The target, a YCII-related domain-containing protein from Actinomycetes (possibly a single domain of it): MFLITLTYVAPLETIDSLRAAHYDNPDGVFAKGLVRLAGPLVPRTGGLIVAEGERAEIEAAVATDPFVTSGAATVQITEFTATRNEFVGRAG

The starting binder, a nanobody: QVQLQESGGGLVQAGGSLRLSCTTSGFTLRSLLSSWFRQAPGEEREFVGAIKDSDGSTDYADSVKGRFTISRDNAKNTFYLQMNSLKTEDTAVYYCAKLAALTRGNTITFEHYWGQGTQVTVSS

Predicted structure:
């Protein structure tokens, strides 16, 4: 499991202009089906993505992300072991 | 310690061609992506195109597709931007960049390393 942390370093106007490409990227983590959970931070200073896959696959997919390739965001990738997964389709 | 240096910029007439080179030195980090950007006066820096260091696949901005081609020569630590059918709107400072992976404790970060830029001027 990987926690992908995006930190915006460009104005939100620039981030918003890239948001469609970020989600629709055919080489990205979303199109490759790697994402388990994702969303913007509160306040909206970045985003979090929880993904599953091989380390090299995750790194390659994240490297194509328009937020990253444009320099509009910085990224950290942290590997962790999911010893608990109590995520269900209803808010608890 | 890490240096990227662009070369090959200059003045060219519309419809002409120009090849830019980016030579890297002191670059020991794991490179993920080699990219070209450009910035016209008063504009934001924009993505031009990139080549994945892993497999050599390329991607281009719509404004340059079919006219610009990125290639590389790993033996020379150099990648290129071939610009054909140049238009006056291609006038800009062109920057090369590398996206590299850095390990910091239990995390990996991606960082851009930028060149100094080279001027391309397309005259009518």
């Amino acid at each position: 499991m990987f926690l992908i942390t995006l930190t915006y370093v460009a104005p939100l106007e620039t981030i918003d202009s890239l948001r469609a490409a970020h989600y629709d990227n055919p080489d990205g983590v979303f199109a490759k089906g790697l994402v388990r959970l994702a969303g913007p931070l509160v306040p909206r200073t970045g985003g979090l993505i929880v993904a599953e896959g091989e380390r090299a696959e995750i790194e390659a997919a994240v490297a194509t992300d328009p937020f990253v390739t444009s320099g509009a965001a910085t990224v950290q990738i942290t590997e962790f072991t999911a010893t608990r997964n109590e995520f269900v389709g209803r808010a608890g | 310690q890490v240096q990227l240096q662009e070369s090959g910029g200059g003045l060219v007439q519309a419809g002409g061609s120009l090849r830019l080179s980016c030579t890297t030195s002191g670059f020991t980090l794991r490179s993920l992506l080699s990219s070209w950007f450009r910035q016209a006066p008063g504009e934001e820096r924009e993505f031009v195109g990139a080549i994945k260091d892993s497999d050599g696949s390329t991607d281009y901005a719509d404004s340059v597709k079919g006219r610009f081609t990125i290639s590389r020569d790993n033996a020379k630590n150099t990648f290129y931007l071939q610009m054909n059918s140049l238009k006056t709107e291609d006038t800009a400072v062109y920057y090369c960049a590398k996206l590299a992976a850095l390990t910091r404790g239990n995390t990996i970060t991606f960082e851009h390393y930028w060149g100094q830029g080279t001027q391309v001027t397309v005259s009518s």

The site combined a helical stretch of the target, around E59 to S70, with a strand running from V75 to E79. The nanobody's CDR1 lay against the helical part, while CDR3 touched both and made backbone hydrogen bonds to the strand. Numbering is sequential along each chain and follows no antibody scheme. All structures and binding outcomes here were computed, and none was tested experimentally. Each mutant was built on and compared with the baseline, the best design up to that point.

The first mutant, I108L, changed a CDR3 residue whose backbone paired with target I77. The modelled interface was about as good as before, and the baseline stood. Leucine kept the pairing, which needs no particular side chain, and leaned on target E59 and I77 without evident benefit.

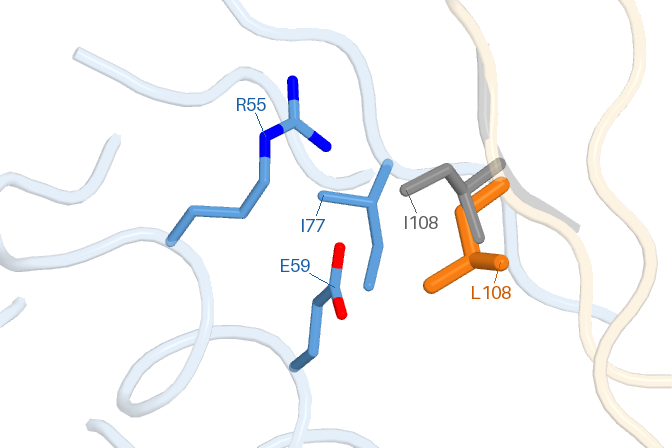
I108L beside target R55, E59 and I77, with the old side chain in gray, the new one in orange and target residues in blue. Throughout, dashed lines are the polar contacts of just the one model drawn; a bond that most other predictions lack is treated as absent in the text.

L32G+I108W altered the same strand-pairing residue along with a CDR1 leucine that rested on target A63. The pair was expected to be a weaker binder and was dropped. Tryptophan reached target F2, R55 and I77, but glycine made no lasting contact. Losing the leucine or loosening CDR1 may have been the cost, though the changes were not separated.

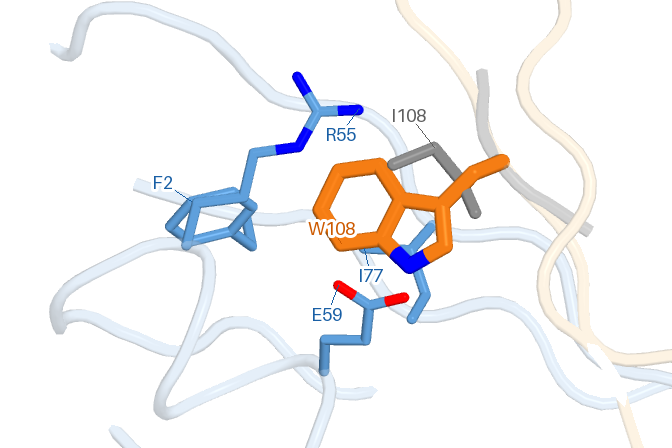
I108W with target F2, R55, E59 and I77.

N106S shortened a CDR3 residue that only grazed target I77, T78 and E79. Predicted binding hardly moved, so asparagine stayed. Serine formed a backbone hydrogen bond with target E79, but extending the strand pairing apparently added little.

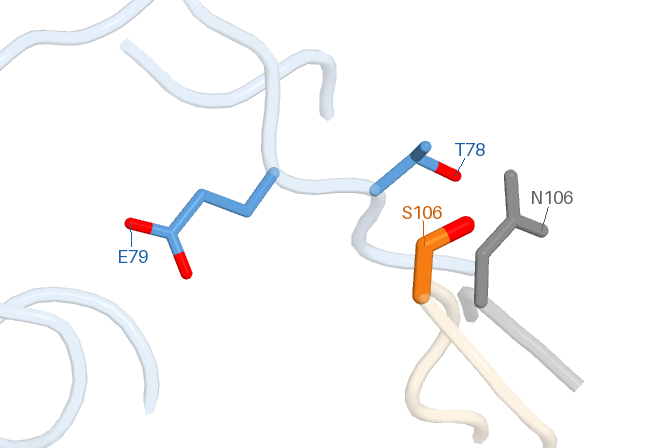
N106S with target T78 and E79.

F110R replaced a CDR3 ring that sat among target E59, V62, A63, V68, V75 and I77. The modelled interface deteriorated severely, and the change was discarded. The nanobody could no longer be placed reliably, probably because this largely hydrophobic pocket between helix and strand could not accommodate a buried charge.

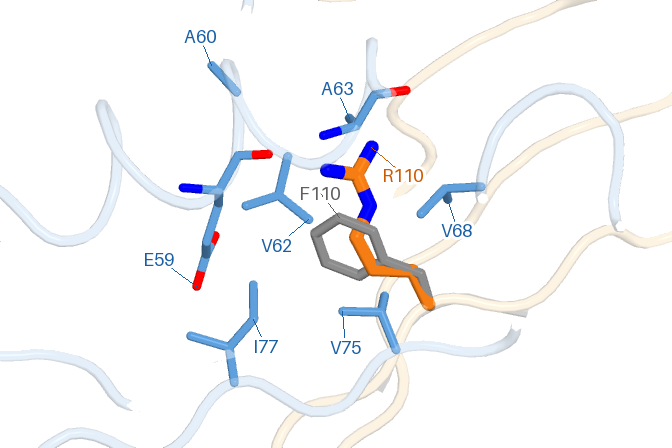
F110R laid onto the earlier design's pose, with target E59, A60, V62, A63, V68, V75 and I77.

N106Q lengthened the binder asparagine at the fringe of target I77 to E79. The prediction was essentially unchanged, and the baseline remained. Glutamine merely brushed target I77 and T78, again suggesting that this side chain mattered little.

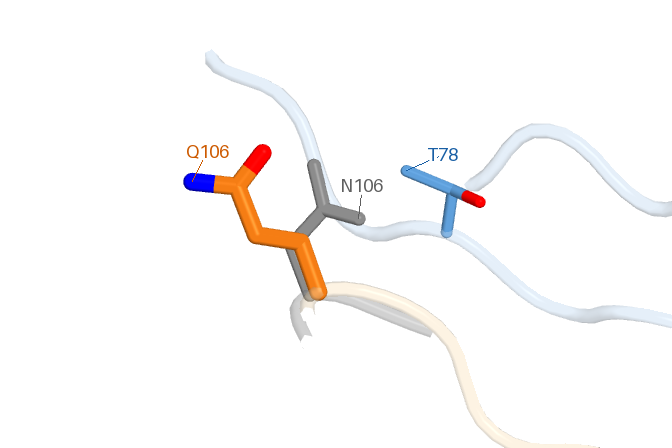
N106Q with target T78.

L99W+T107S changed CDR3 at a leucine touching target A63 and V68 and a threonine touching target T78. This mutant was expected to be a much weaker binder and was set aside. No dependable binding arrangement emerged. Crowding by tryptophan was plausible, but this pair alone could not establish it.

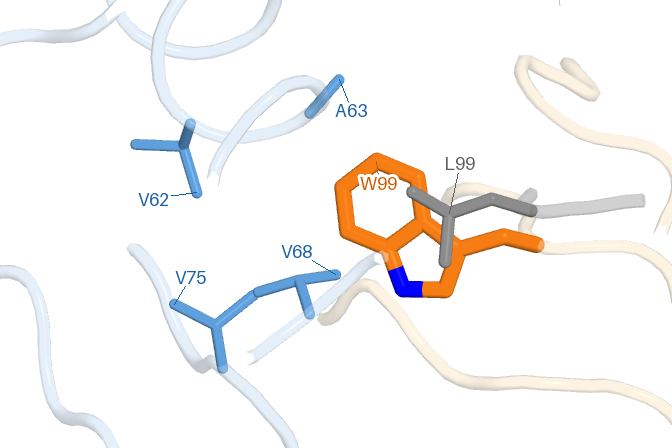
L99W with target V62, A63, V68 and V75.

L32Y+T103D replaced the CDR1 leucine on target A63 and a CDR3 threonine with no stable partner. The modelled interface improved, and both changes entered the baseline. Tyrosine kept the A63 contact and added a hydrogen bond to target E59, while aspartate had no consistent contact. A ring bearing a hydroxyl seemed suited to a nonpolar patch beside an acid, although the gain belonged to the pair.

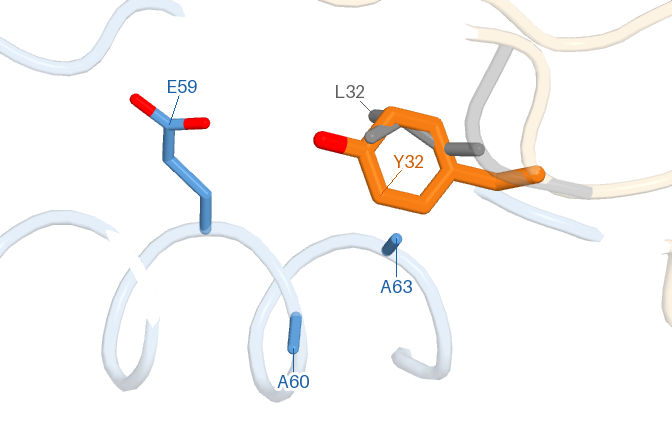
L32Y with target E59, A60 and A63.

Y32A+L99Q removed that tyrosine from target E59 and A63 and put a polar residue in place of the leucine on target V68. A weaker binder was predicted, and neither change was kept. Alanine scarcely reached target A63, while glutamine hydrogen-bonded to that residue's backbone. The new bond probably did not repay the lost nonpolar contact.

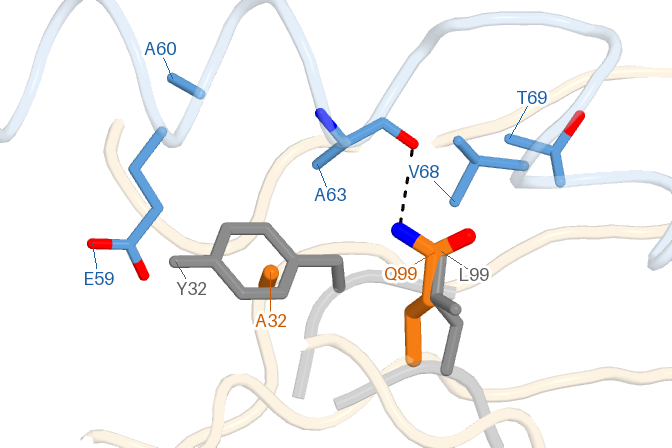
Y32A+L99Q with target E59, A60, A63, V68 and T69.

L99W, now alone, enlarged the binder leucine against target V68. The modelled interface deteriorated sharply, so leucine stayed. Once more the nanobody found no convincing position. Tryptophan was therefore enough to cause the damage, presumably by overfilling the space beside binder F110.

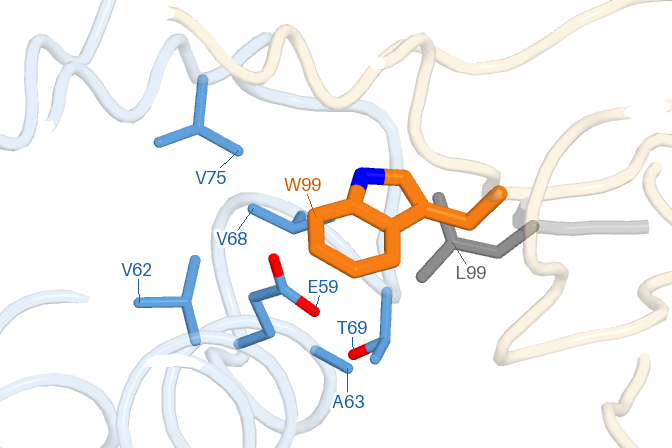
L99W with target E59, V62, A63, V68, T69 and V75.

L99Y put a smaller aromatic at the same contact with target V68. It was expected to be a weaker binder and was not retained. Tyrosine did settle against target A63 and V68, and its milder penalty was consistent with a tight space that preferred leucine to a ring.

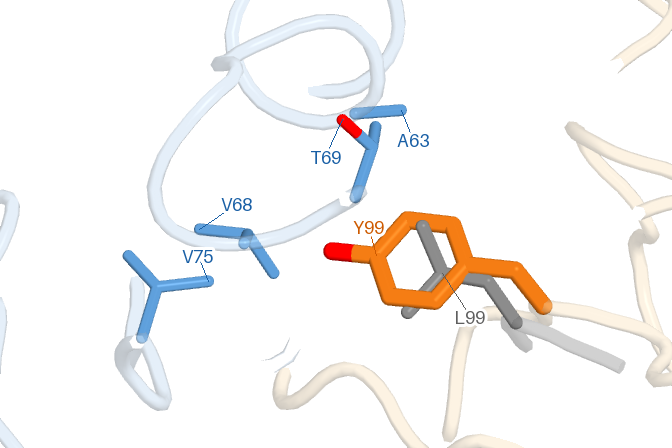
L99Y with target A63, V68, T69 and V75.

H112M exchanged a CDR3 histidine that lay against target T69 and hydrogen-bonded to its backbone. Predicted binding held level, leaving the baseline in place. Methionine touched target T69 and G71, so nonpolar contact may have offset the loss of that bond and of polar contacts elsewhere.

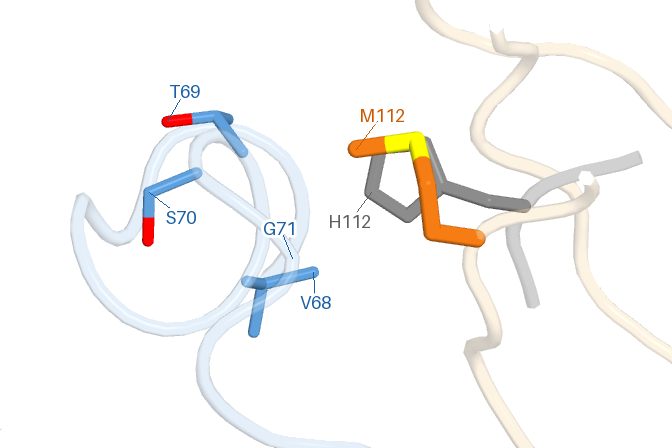
H112M with target V68, T69, S70 and G71.

Y32L+F110R reverted the tyrosine on target E59 and A63 and replaced the phenylalanine between the target's helix and strand. The modelled interface deteriorated greatly, and the mutant was rejected. Its placement was too uncertain to read contacts from. Arginine had done as much alone, making it the likely cause.

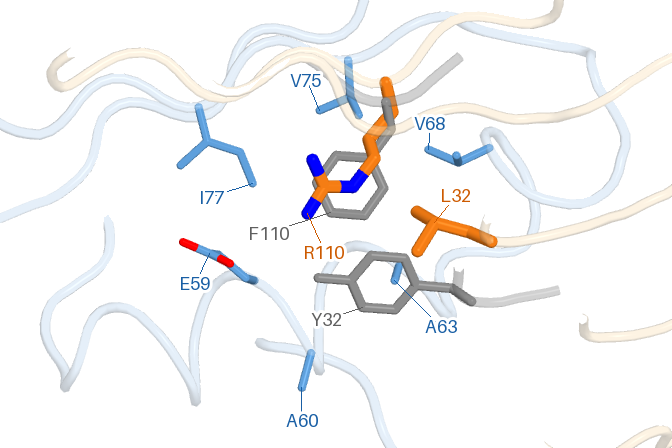
Y32L+F110R with target E59, A60, A63, V68, V75 and I77.

Y32E substituted an acid for the CDR1 tyrosine bonded to target E59. The expected result was a weaker binder, and tyrosine was retained. Glutamate still touched target A63 but lost the hydrogen bond, and E59 probably repelled it. This single change supported a contribution from the tyrosine itself.

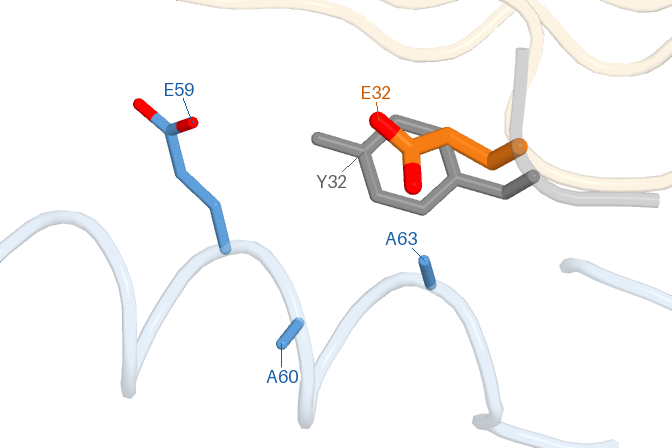
Y32E with target E59, A60 and A63.

H112F returned to the binder histidine that touched target T69 and bonded to its backbone. The modelled interface improved, making this mutant the baseline. Phenylalanine stayed against T69 without the hydrogen bond, and binder A101 gained contact with target E59. Covering the threonine with a nonpolar ring appeared to be worth more than the polar bond.

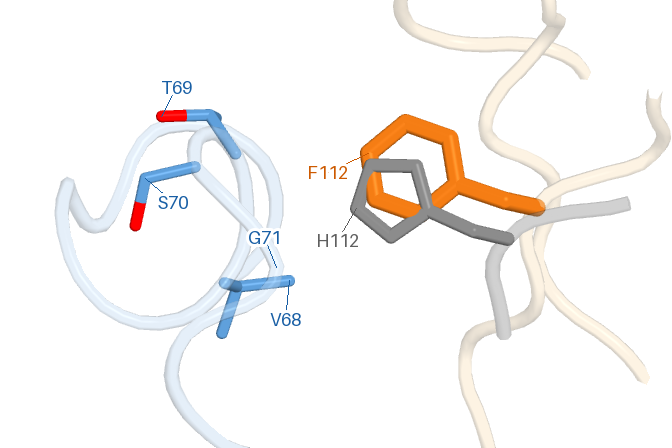
H112F with target V68, T69, S70 and G71.

F112S swapped that ring on target T69 for a small polar side chain. A far weaker binder was predicted, and the baseline held. Serine only skimmed target V68 and G71, and binder Y32 lost its packing against target E59 and A60, suggesting that the ring had helped seat the wider interface.

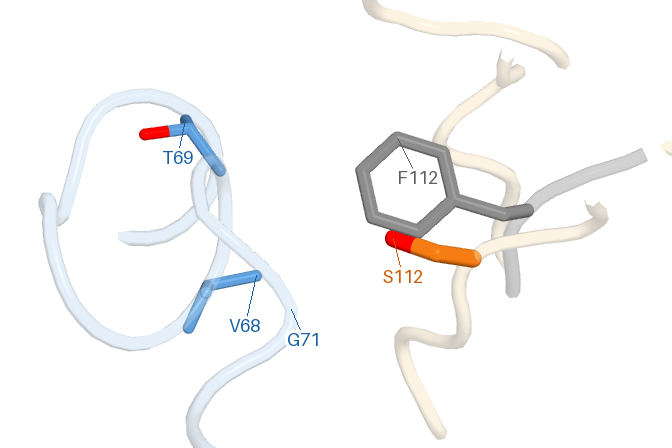
F112S with target V68, T69 and G71.

F112T placed a short, branched side chain where the same ring had covered target T69. The modelled interface deteriorated steeply, so phenylalanine stayed. Threonine touched only target G71. Binder Y32 lost the same packing as before, and binder K52 lost a salt bridge to target D27. Like serine, threonine was probably too short to cover T69 as histidine, methionine and phenylalanine had.

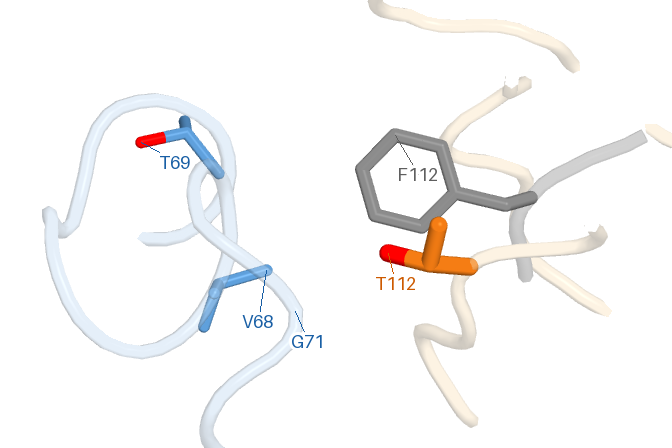
F112T with target V68, T69 and G71.

L33Y changed a CDR1 leucine that also rested on target T69. This mutant was expected to be a stronger binder and became the baseline. Tyrosine spanned target T64 and T69, while binder L99, I108 and F110 gained contacts with target T69, I77 and V68, respectively. The longer side chain seemed to cover more of the helical surface and may have helped CDR3 settle.

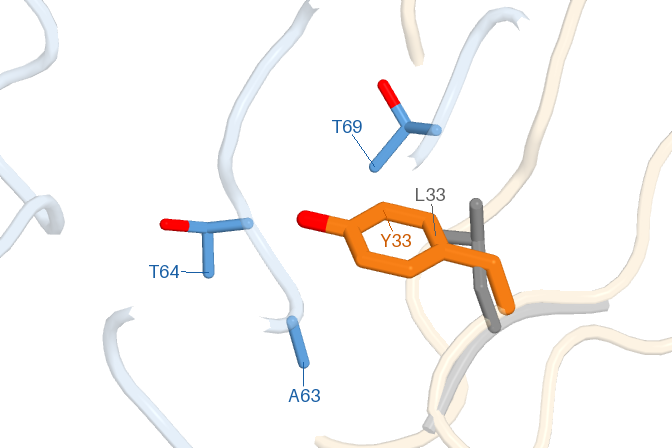
L33Y with target A63, T64 and T69.

T107R replaced the CDR3 threonine lying against target T78. The modelled interface deteriorated, and the change was left out. Arginine lay along target Q76 and hydrogen-bonded to it, but binder I108 lost its packing against target I77. The long side chain may have disturbed the fit along the strand, though the contacts did not settle the cause.

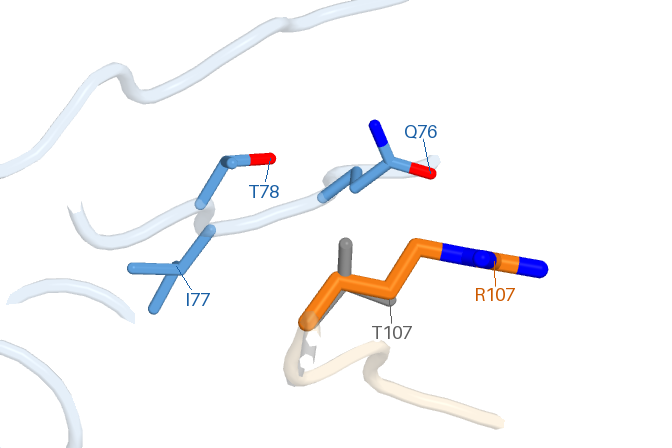
T107R with target Q76, I77 and T78.

The best design overall carried L32Y+L33Y+T103D+H112F. Its interface was modelled with confidence, and it was expected to be a far stronger binder than the starting nanobody.

Its sequence: QVQLQESGGGLVQAGGSLRLSCTTSGFTLRSYYSSWFRQAPGEEREFVGAIKDSDGSTDYADSVKGRFTISRDNAKNTFYLQMNSLKTEDTAVYYCAKLAALDRGNTITFEFYWGQGTQVTVSS

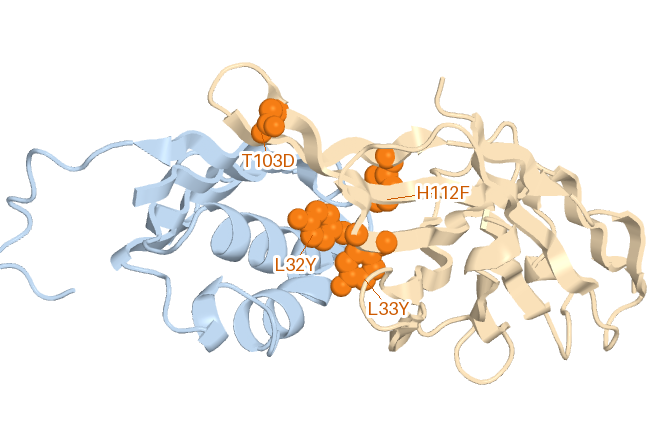
The whole final complex, with the target in pale blue, the binder in pale orange and the side chains that differ from the start as orange spheres.

Taken together, the predictions favored a hydrophobic center, with binder F110 between the target's helix and strand and a compact leucine at 99 against target V68. Around it they favored aromatics on the helical surface: binder Y32 over target A63 and hydrogen-bonded to E59, Y33 across target T64 and T69, and F112 over target T69 and G71. Binder I108 held the strand through backbone pairing with target I77, and threonine did better than arginine at neighboring 107. Salt bridges joined binder R30, K52 and D103 to target E59, D27 and R55, respectively, although none was tested in isolation. Conservative changes at binder 106 and 108 made little difference. The models argued against arginine at 110, aromatic bulk at 99, an acid at 32 and short polar side chains at 112, and they often gave no reward for simply adding a hydrogen bond.